The target is a toxin of the RelE/ParE family, from a type II toxin-antitoxin system of Alphaproteobacteria.

Target sequence: MKLRYTLRAATELEEVLSFIDERSPQGARSVKSRIQAVTALLLRYPQAGHPTSKSGIRRMIVYPYPYLIFYRVTETEIVIHGVRHSARRPSSSKPGK

Starting antibody Fv: VH: QVQLQESGPGLVKPSETLSLTCTVSGFSISENIWHWVRQAPGKGLEWLGVIYDPDDPDYNTPFTSRLTISVDTSKNQFSLKLSSVTAADTAVYYCARQYHGAFDHWGQGTLVTVSS VL: EIVLTQSPDFQSVTPKEKVTITCRASQSVSRFLHWYQQKPDQSPKLLIKHASTLHSGIPSRFSGSGSGTDFTLTINSLEAEDAATYYCQQKFGGPLTFGQGTKLEIK

Backbone model:
């Protein structure tokens, strides 16, 4: 099982870590370490996160920090689709057409 | 040298679909983040939406039912379709690249007029 | 939605003077606030990213400051070519939004 970030998720991760680093470089390292630990857990337990309104997308909290990881499970990969603060409005599923 | 160029019909009838294409040179479309922004005559800038990859668009709330943004990797292009247009959709339409959260490259803009 | 309110809407300015434009966010955007310049009949041009980082090729008379909700764009020693409309923009929370714009004209 492999871990991969989408372009959106990689961008969101950079933004989250830059926001924290601006105030506390050590805080940014701690949150980064927790994100790494959570993603390693998902490789062992892909179904650990909670389902979301978007089919096939699950969310996992980066405890004790107020950040969420959004991901999809395939047969071969854990694909990280987003990294967001838990107080931000979640991305809706596919916008209306 | 990076260049973004909007293209499409400059006149669209009410109730029809506005269709624009942004042609990109100097960057790979699939490795970058692309936006559409518009500006009604004499008005400010309004964000329409973004596309990260072919299956990952995100649209501004007022446009969620009418707007589609798509990518054509083989032509190094991304496109905008806005359905059911009215005179309120008359604007200059810009494509732009997001880099580190900001729009560092913009197309020159194309005016689309919605009129009978 | 995070509303960005710029002040003033319009200012008539004299060359070589210092000009200050403000942008206030309805909620904190941290330092994820960017500034653009738009001259008549041109596309916007990035000036400042992340509140205070000068974009490549932008003259050093432009500077930005602020964090959270209150941001300032400063032009030290205004030049005639700086007559334009200026926009702030956030991409931190909710839909991406722009301020309403500030138009500078030369006296």

The site is a largely helical surface, where target L7, T11 and F19 lie among the charged R8, E14, E15 and E22, with R88 on a nearby loop. Binder residues are marked HC (heavy chain) or LC (light chain), and unmarked residues belong to the target. Numbering runs sequentially along each chain and follows no antibody scheme. All structures are modelled, and the effects on binding are predicted from them rather than measured. Each variant is built on, and compared with, the working design, meaning the best so far.

## Variant 1

With HC I33R and LC R31H/K91Y, the binder is predicted to hold the target far more loosely. HC I33 originally rests against L7 and T11, while LC R31 and LC K91 form salt bridges with E22 and E15. The variant cannot be placed reliably, possibly because it adds charge at a nonpolar contact and removes both bridging charges. The starting Fv remains the working design.

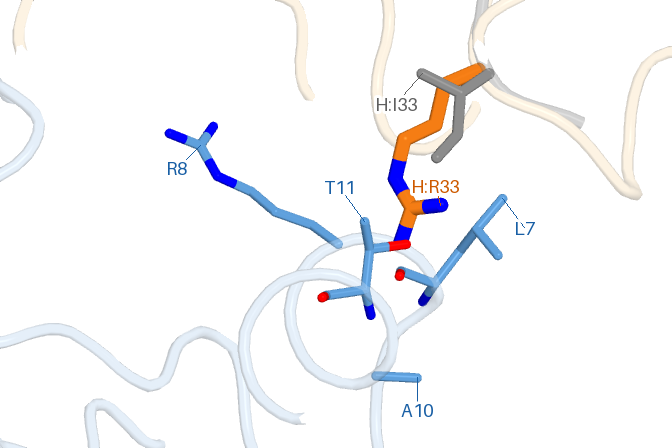
HC I33R overlaid on the earlier pose near L7, R8 and T11, with the old side chain gray, the new one orange and target residues blue. In every panel, a dashed line is a polar contact in that particular model; the text counts only contacts that most of the models share.

## Variant 2

Where HC N32F/Q98I and LC F32V are made, predicted affinity falls steeply. The original HC residues only graze the target, whereas LC F32 lies against E15 and F19. No dependable binding geometry emerges, so the loss of that ring is only one possible cause. The variant is dropped.

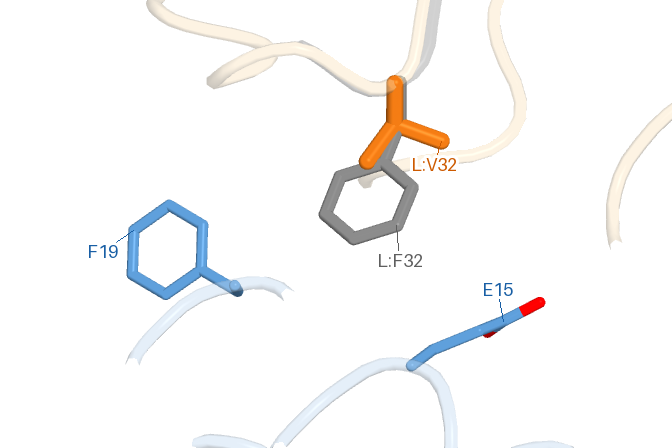
LC F32V overlaid on the earlier pose beside E15 and F19.

## Variant 3

Bearing HC D58Y and LC F32Y, the binder is expected to bind much less strongly. HC D58 gives up the charge that pairs with R8, and the LC ring facing E15 and F19 gains a hydroxyl. Either could be responsible, since the resulting pose is uncertain. Neither is kept.

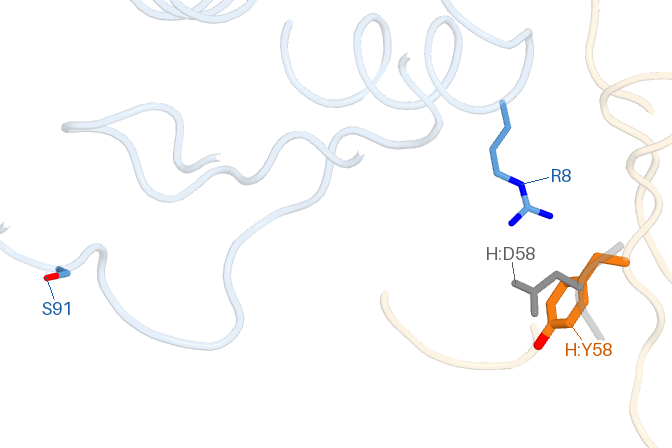
HC D58Y with R8 and S91.

## Variant 4

HC N32P/D58G with LC F32Y appears highly detrimental to predicted binding. An acid facing R8 is again removed and the same ring altered, while proline may distort HC CDR1 where it skims L7. No reliable pose separates these effects, and the working design stands.

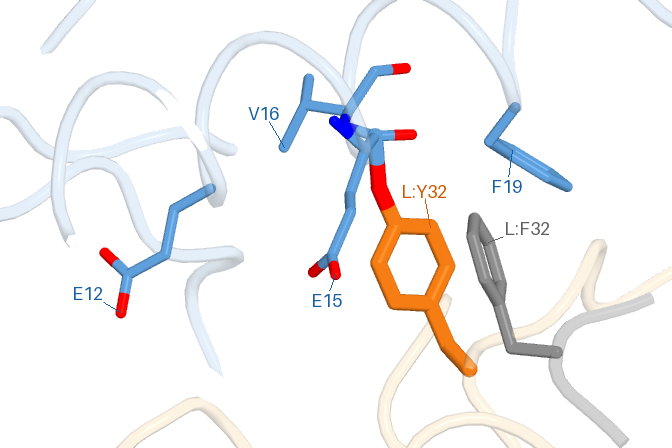
LC F32Y with E12, E15, V16 and F19.

## Variant 5

With HC E31K and LC F92I, the binder is predicted to hold the target more tightly. In CDR3, LC I92 gives up the ring's contact with F19 but retains the backbone hydrogen bond to R88. HC K31 loses a marginal contact with L7. Elsewhere, HC D58 settles against R8 and HC T68 gains a hydrogen bond to K94, so the benefit may be indirect. Both replacements enter the working design.

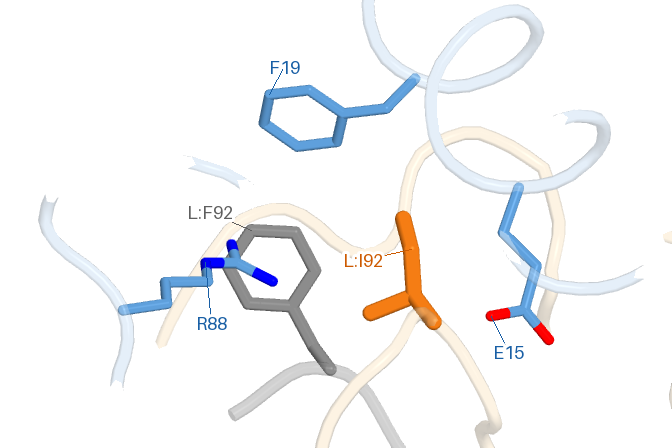
LC F92I with E15, F19 and R88.

## Variant 6

Where HC G101F and LC I92Y are made, computed affinity drops sharply. HC G101 has no stable target contact, and LC I92 binds R88 through its backbone. Two added rings may crowd the CDR3 loops, though there is no trustworthy pose to confirm this. Both are discarded.

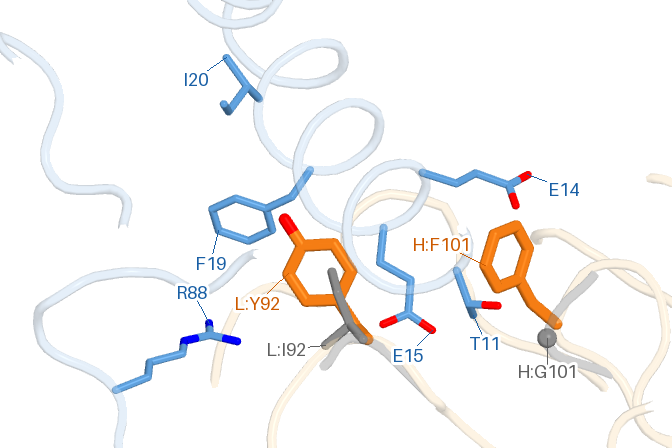
LC I92Y and HC G101F overlaid on the earlier pose near E14, E15, F19 and R88.

## Variant 7

Bearing HC Y59P and LC P95N, the binder has about the same predicted binding strength. HC Y59's contact with K94 disappears, and LC position 95 stays off the target. The pose shifts: HC P57 meets H81, while HC D58 loses its salt bridge with R8 and HC T64 leaves S92. The changes seem to offset one another, suggesting that this bridge is dispensable in some poses. The working design stays as it is.

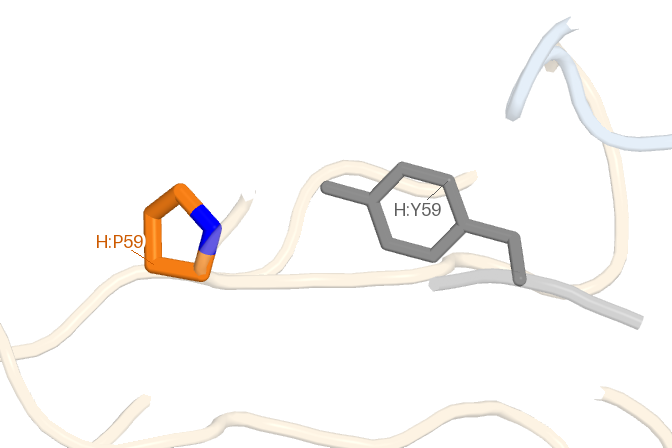
HC Y59P, with the old binder overlaid on the new pose and no target residue close enough to draw.

## Variant 8

HC Y52W/D56Q with LC F32T appears detrimental to modelled binding. The binder adopts a different pose, with the ring at HC position 52 moving from R8 and T11 to Y5, L7 and A10. HC Q56 trades the R8 salt bridge for a hydrogen bond to the Y5 backbone, and LC T32 loses the contact that phenylalanine now makes with S18. The new contacts apparently fail to compensate, and the variant is set aside.

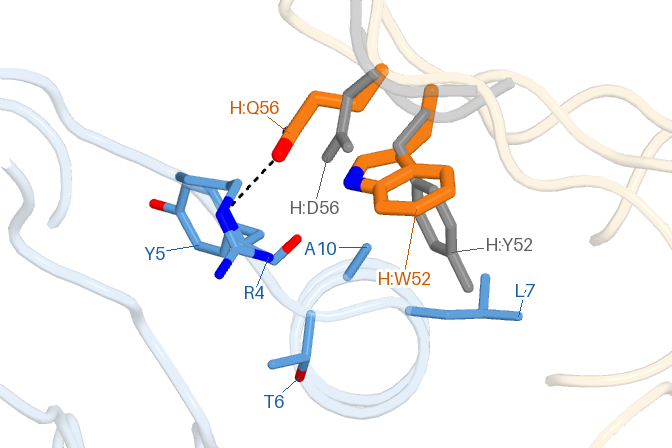
HC Y52W/D56Q near Y5, L7 and A10, with the old binder overlaid on the new pose.

## Variant 9

With HC S30D/P54E and LC F32N, the binder is predicted to hold the target far more tightly. In CDR2, HC E54 forms a salt bridge with R4, where proline offered no lasting contact. LC N32 replaces ring packing against S18 with a hydrogen bond, a natural match for a small polar partner. HC D30 only brushes L7.

Nearby, HC D53 now nestles against T6 and L7 and hydrogen-bonds to the L7 backbone. These gains plausibly outweigh the lost packing of HC D58 against R8 and HC T64 against S92, although no single replacement can be credited. All three join the working design.

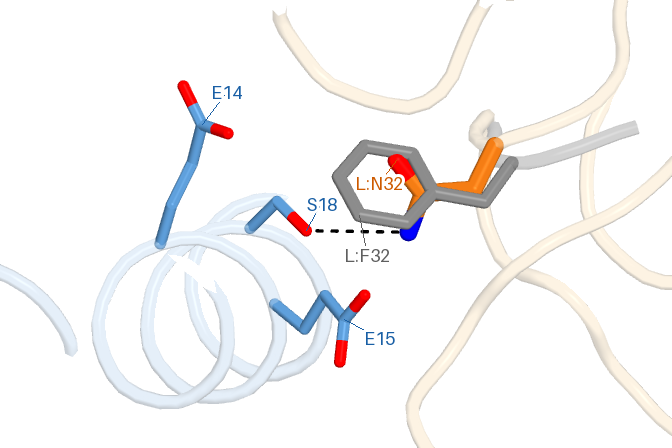
LC F32N with E14, E15 and S18.

## Variant 10

Where HC I33Y/D56Y/Y59E is made, predicted affinity plunges. The original residues supply contact with L7, a salt bridge with R8 and contact with K94, respectively. The variant finds no convincing placement, perhaps owing to added bulk and the missing acid beside R8. It is not kept.

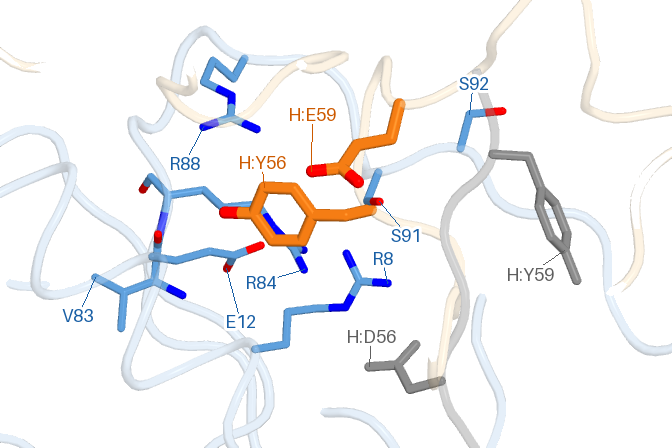
HC D56Y/Y59E overlaid on the earlier pose near R8, E12, R88 and S92.

## Variant 11

Bearing HC E54P and LC H55E/I92F, the binder is expected to bind less strongly. Proline removes the R4 salt bridge, and LC position 55 remains out of contact. LC F92 regains F19, while LC S30 leaves F19 and bonds to the S18 backbone. HC D53 also loses T6, and LC G93 its backbone bond to E15. The restored ring seems insufficient to cover these losses, so the working design stands.

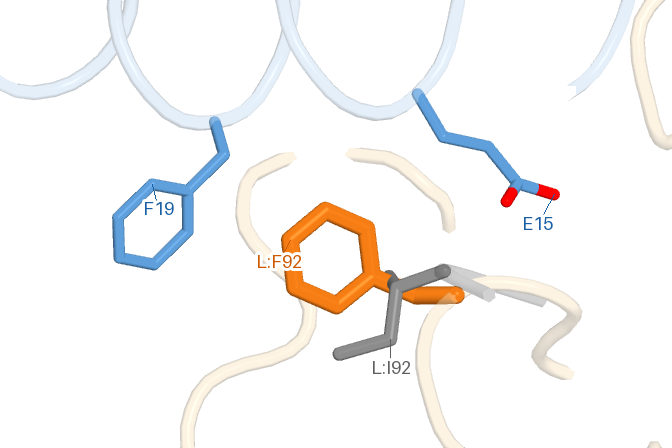
LC I92F with E15 and F19.

## Variant 12

HC D30S/E54P with LC K91R appears severely detrimental to predicted binding. The R4 bridge and a faint L7 contact go, as does packing against T6 and E14. LC R91 keeps its positive charge but sits near R8 instead of pairing with E15. Repulsion there may deepen the loss, a reminder that a conservative replacement need not keep its partner. Nothing is carried forward.

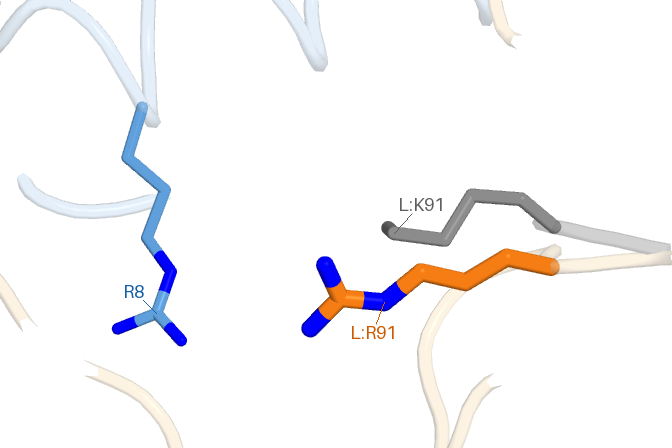
LC K91R beside R8, with the old binder overlaid on the new pose.

## Variant 13

With HC D58E and LC R31P/G93N, the binder is predicted to hold the target far more loosely. HC E58 still bridges to R8, and LC P31 gains contact with S18 and E22. However, LC N93 loses glycine's backbone bonds to E15 and R88. New hydrogen bonds from LC CDR1 to E22 and R23 come with the loss of LC S30's packing and LC S67's bond to E22. Altered loop geometry is a plausible cause, and the variant is dropped.

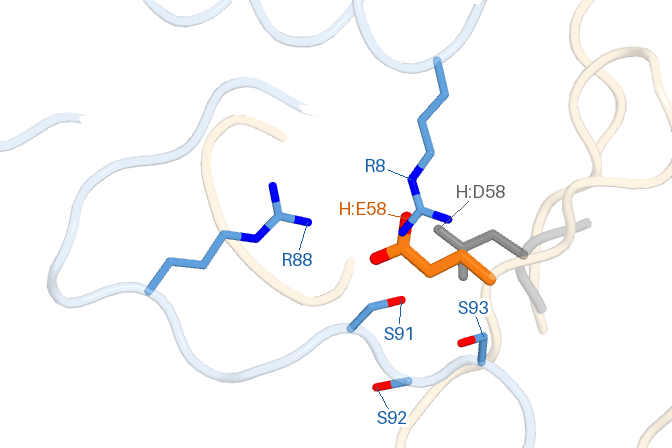
HC D58E with R8, R88 and S91 to S93.

## Variant 14

Where HC D30T/H100N is made, modelled affinity falls a long way. In CDR3, HC H100 both leans on E14 and hydrogen-bonds to it, whereas the shorter asparagine makes no lasting contact. That is a likely contributor, though HC T30 also loses a slight touch on L7 and HC D53 leaves T6. Neither replacement is kept.

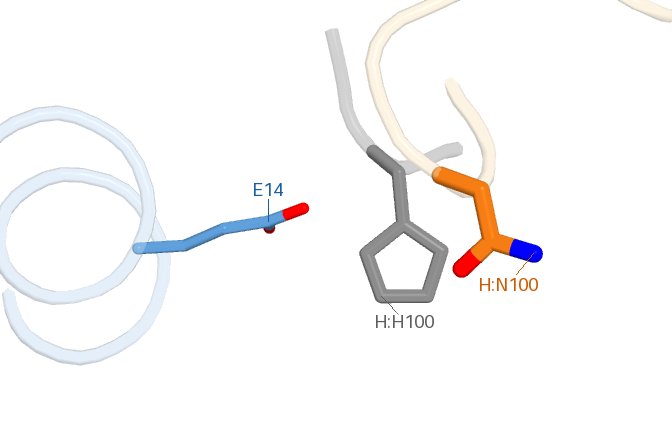
HC H100N with E14.

## Variant 15

Bearing LC N32F/I92F, the binder is expected to bind far less strongly. Both restored rings reach F19, and hydrogen bonds to S93 and E22 appear elsewhere. Against that, LC N32's bond to S18 and LC G93's bond to E15 vanish, along with packing against T6 and E22. Aromatic coverage of F19 seems a poor trade for these contacts. The working design is unchanged.

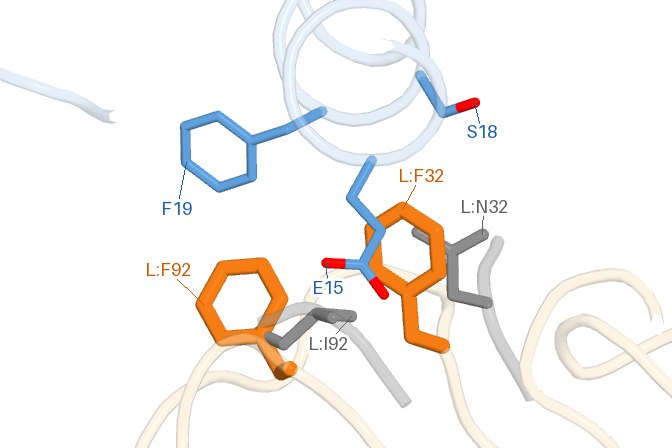
LC N32F/I92F with E15, S18 and F19.

## Variant 16

HC K31L/D56Q appears strongly detrimental to computed binding. HC K31 only skims L7, while HC D56 pairs with R8. Neutral glutamine cannot form that salt bridge, which makes it the likelier cause, but the pose is too uncertain to tell. The pair is discarded.

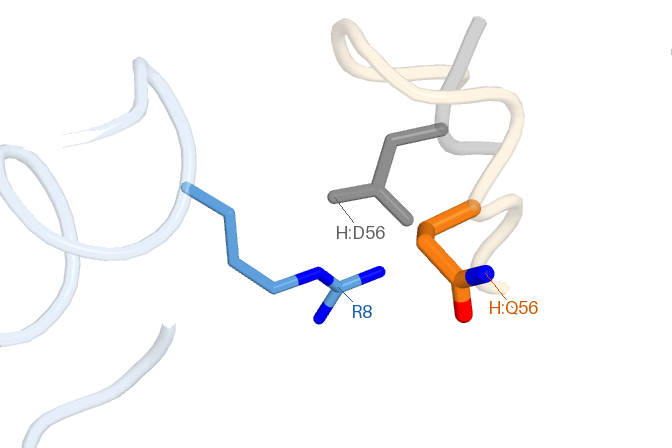
HC D56Q with R8.

## Variant 17

With HC D53V and LC S30K, the binder is predicted to hold the target much more loosely. HC D53 fits against T6 and L7 and bonds to the L7 backbone, while LC S30 tucks against F19 and E22. The variant takes a different pose in which neither new residue engages the target. Small polar side chains may suit both places better, and the originals stay.

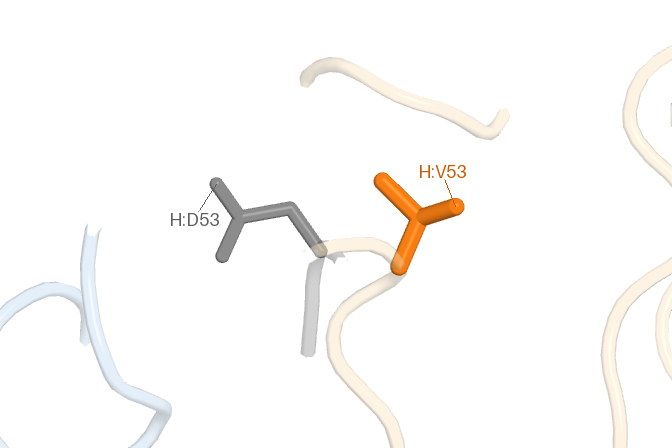
HC D53V, with the old binder overlaid on the new pose and no target residue within drawing range.

## Variant 18

Where HC D58T and LC K91L/G93K are made, predicted affinity declines steeply. The replacements remove the charges paired with R8 and E15 and enlarge the glycine whose backbone bonds to E15 and R88. No reliable complex emerges, so their shares in the loss are unknown. None is adopted.

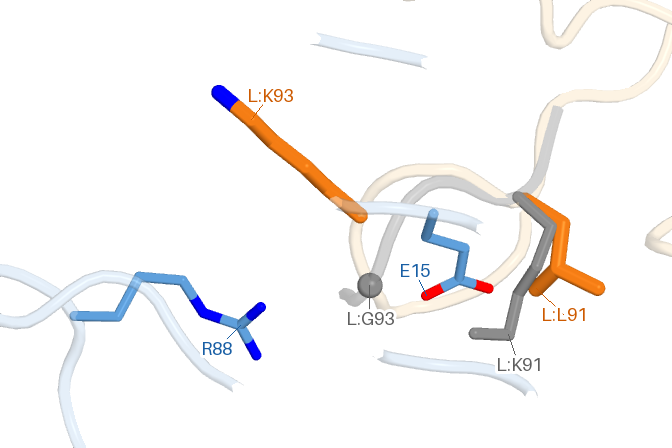
LC K91L/G93K overlaid on the earlier pose near E15 and R88.

## The resulting design

The best design is variant 9, carrying HC S30D/E31K/P54E and LC F32N/F92I. It is predicted to bind far better than the starting Fv, and its interface is modelled with confidence.

Final sequence: VH: QVQLQESGPGLVKPSETLSLTCTVSGFSIDKNIWHWVRQAPGKGLEWLGVIYDEDDPDYNTPFTSRLTISVDTSKNQFSLKLSSVTAADTAVYYCARQYHGAFDHWGQGTLVTVSS VL: EIVLTQSPDFQSVTPKEKVTITCRASQSVSRNLHWYQQKPDQSPKLLIKHASTLHSGIPSRFSGSGSGTDFTLTINSLEAEDAATYYCQQKIGGPLTFGQGTKLEIK

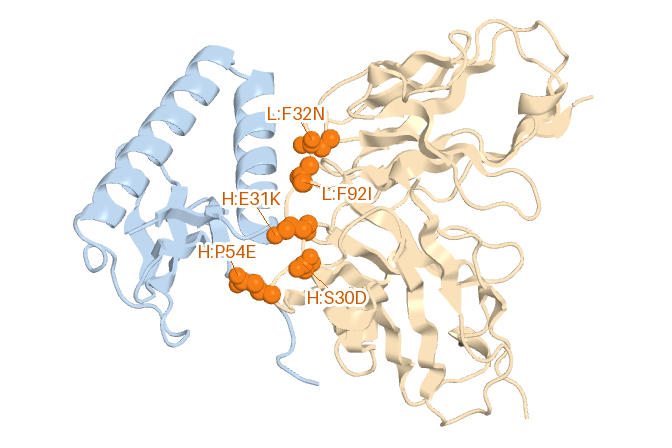
The final complex, with the target pale blue, the binder pale orange and side chains that differ from the start as orange spheres.

## What the predictions favor

Every variant combines replacements, so preferences at single positions are inferences. On the basic side of the site, the predictions favor an acidic HC CDR2: HC E54 pairs with R4, HC D56 and HC D58 pair with R8, and HC D53 holds the L7 backbone. The HC D58 bridge may be negotiable, since one shifted pose does without it at no apparent cost. HC I33 and HC Y52 supply nonpolar surface for L7, while HC Y59 and framework backbone atoms engage K94.

On the acidic side, the predictions favor HC H100 for E14 and lysine specifically at LC position 91 for E15. Compact residues complete the fit: LC N32 for S18, LC S30 for F19 and E22, and LC G93 for backbone bonds to E15 and R88, with the aliphatic LC I92 beside it. Framework residues LC S67 and LC G68 add hydrogen bonds to E22.

The predictions argue against removing the acids that face R4 and R8, restoring rings at LC positions 32 and 92, and enlarging the small residues near the interface. Extra packing tends not to pay on this target when it costs well-placed salt bridges and hydrogen bonds.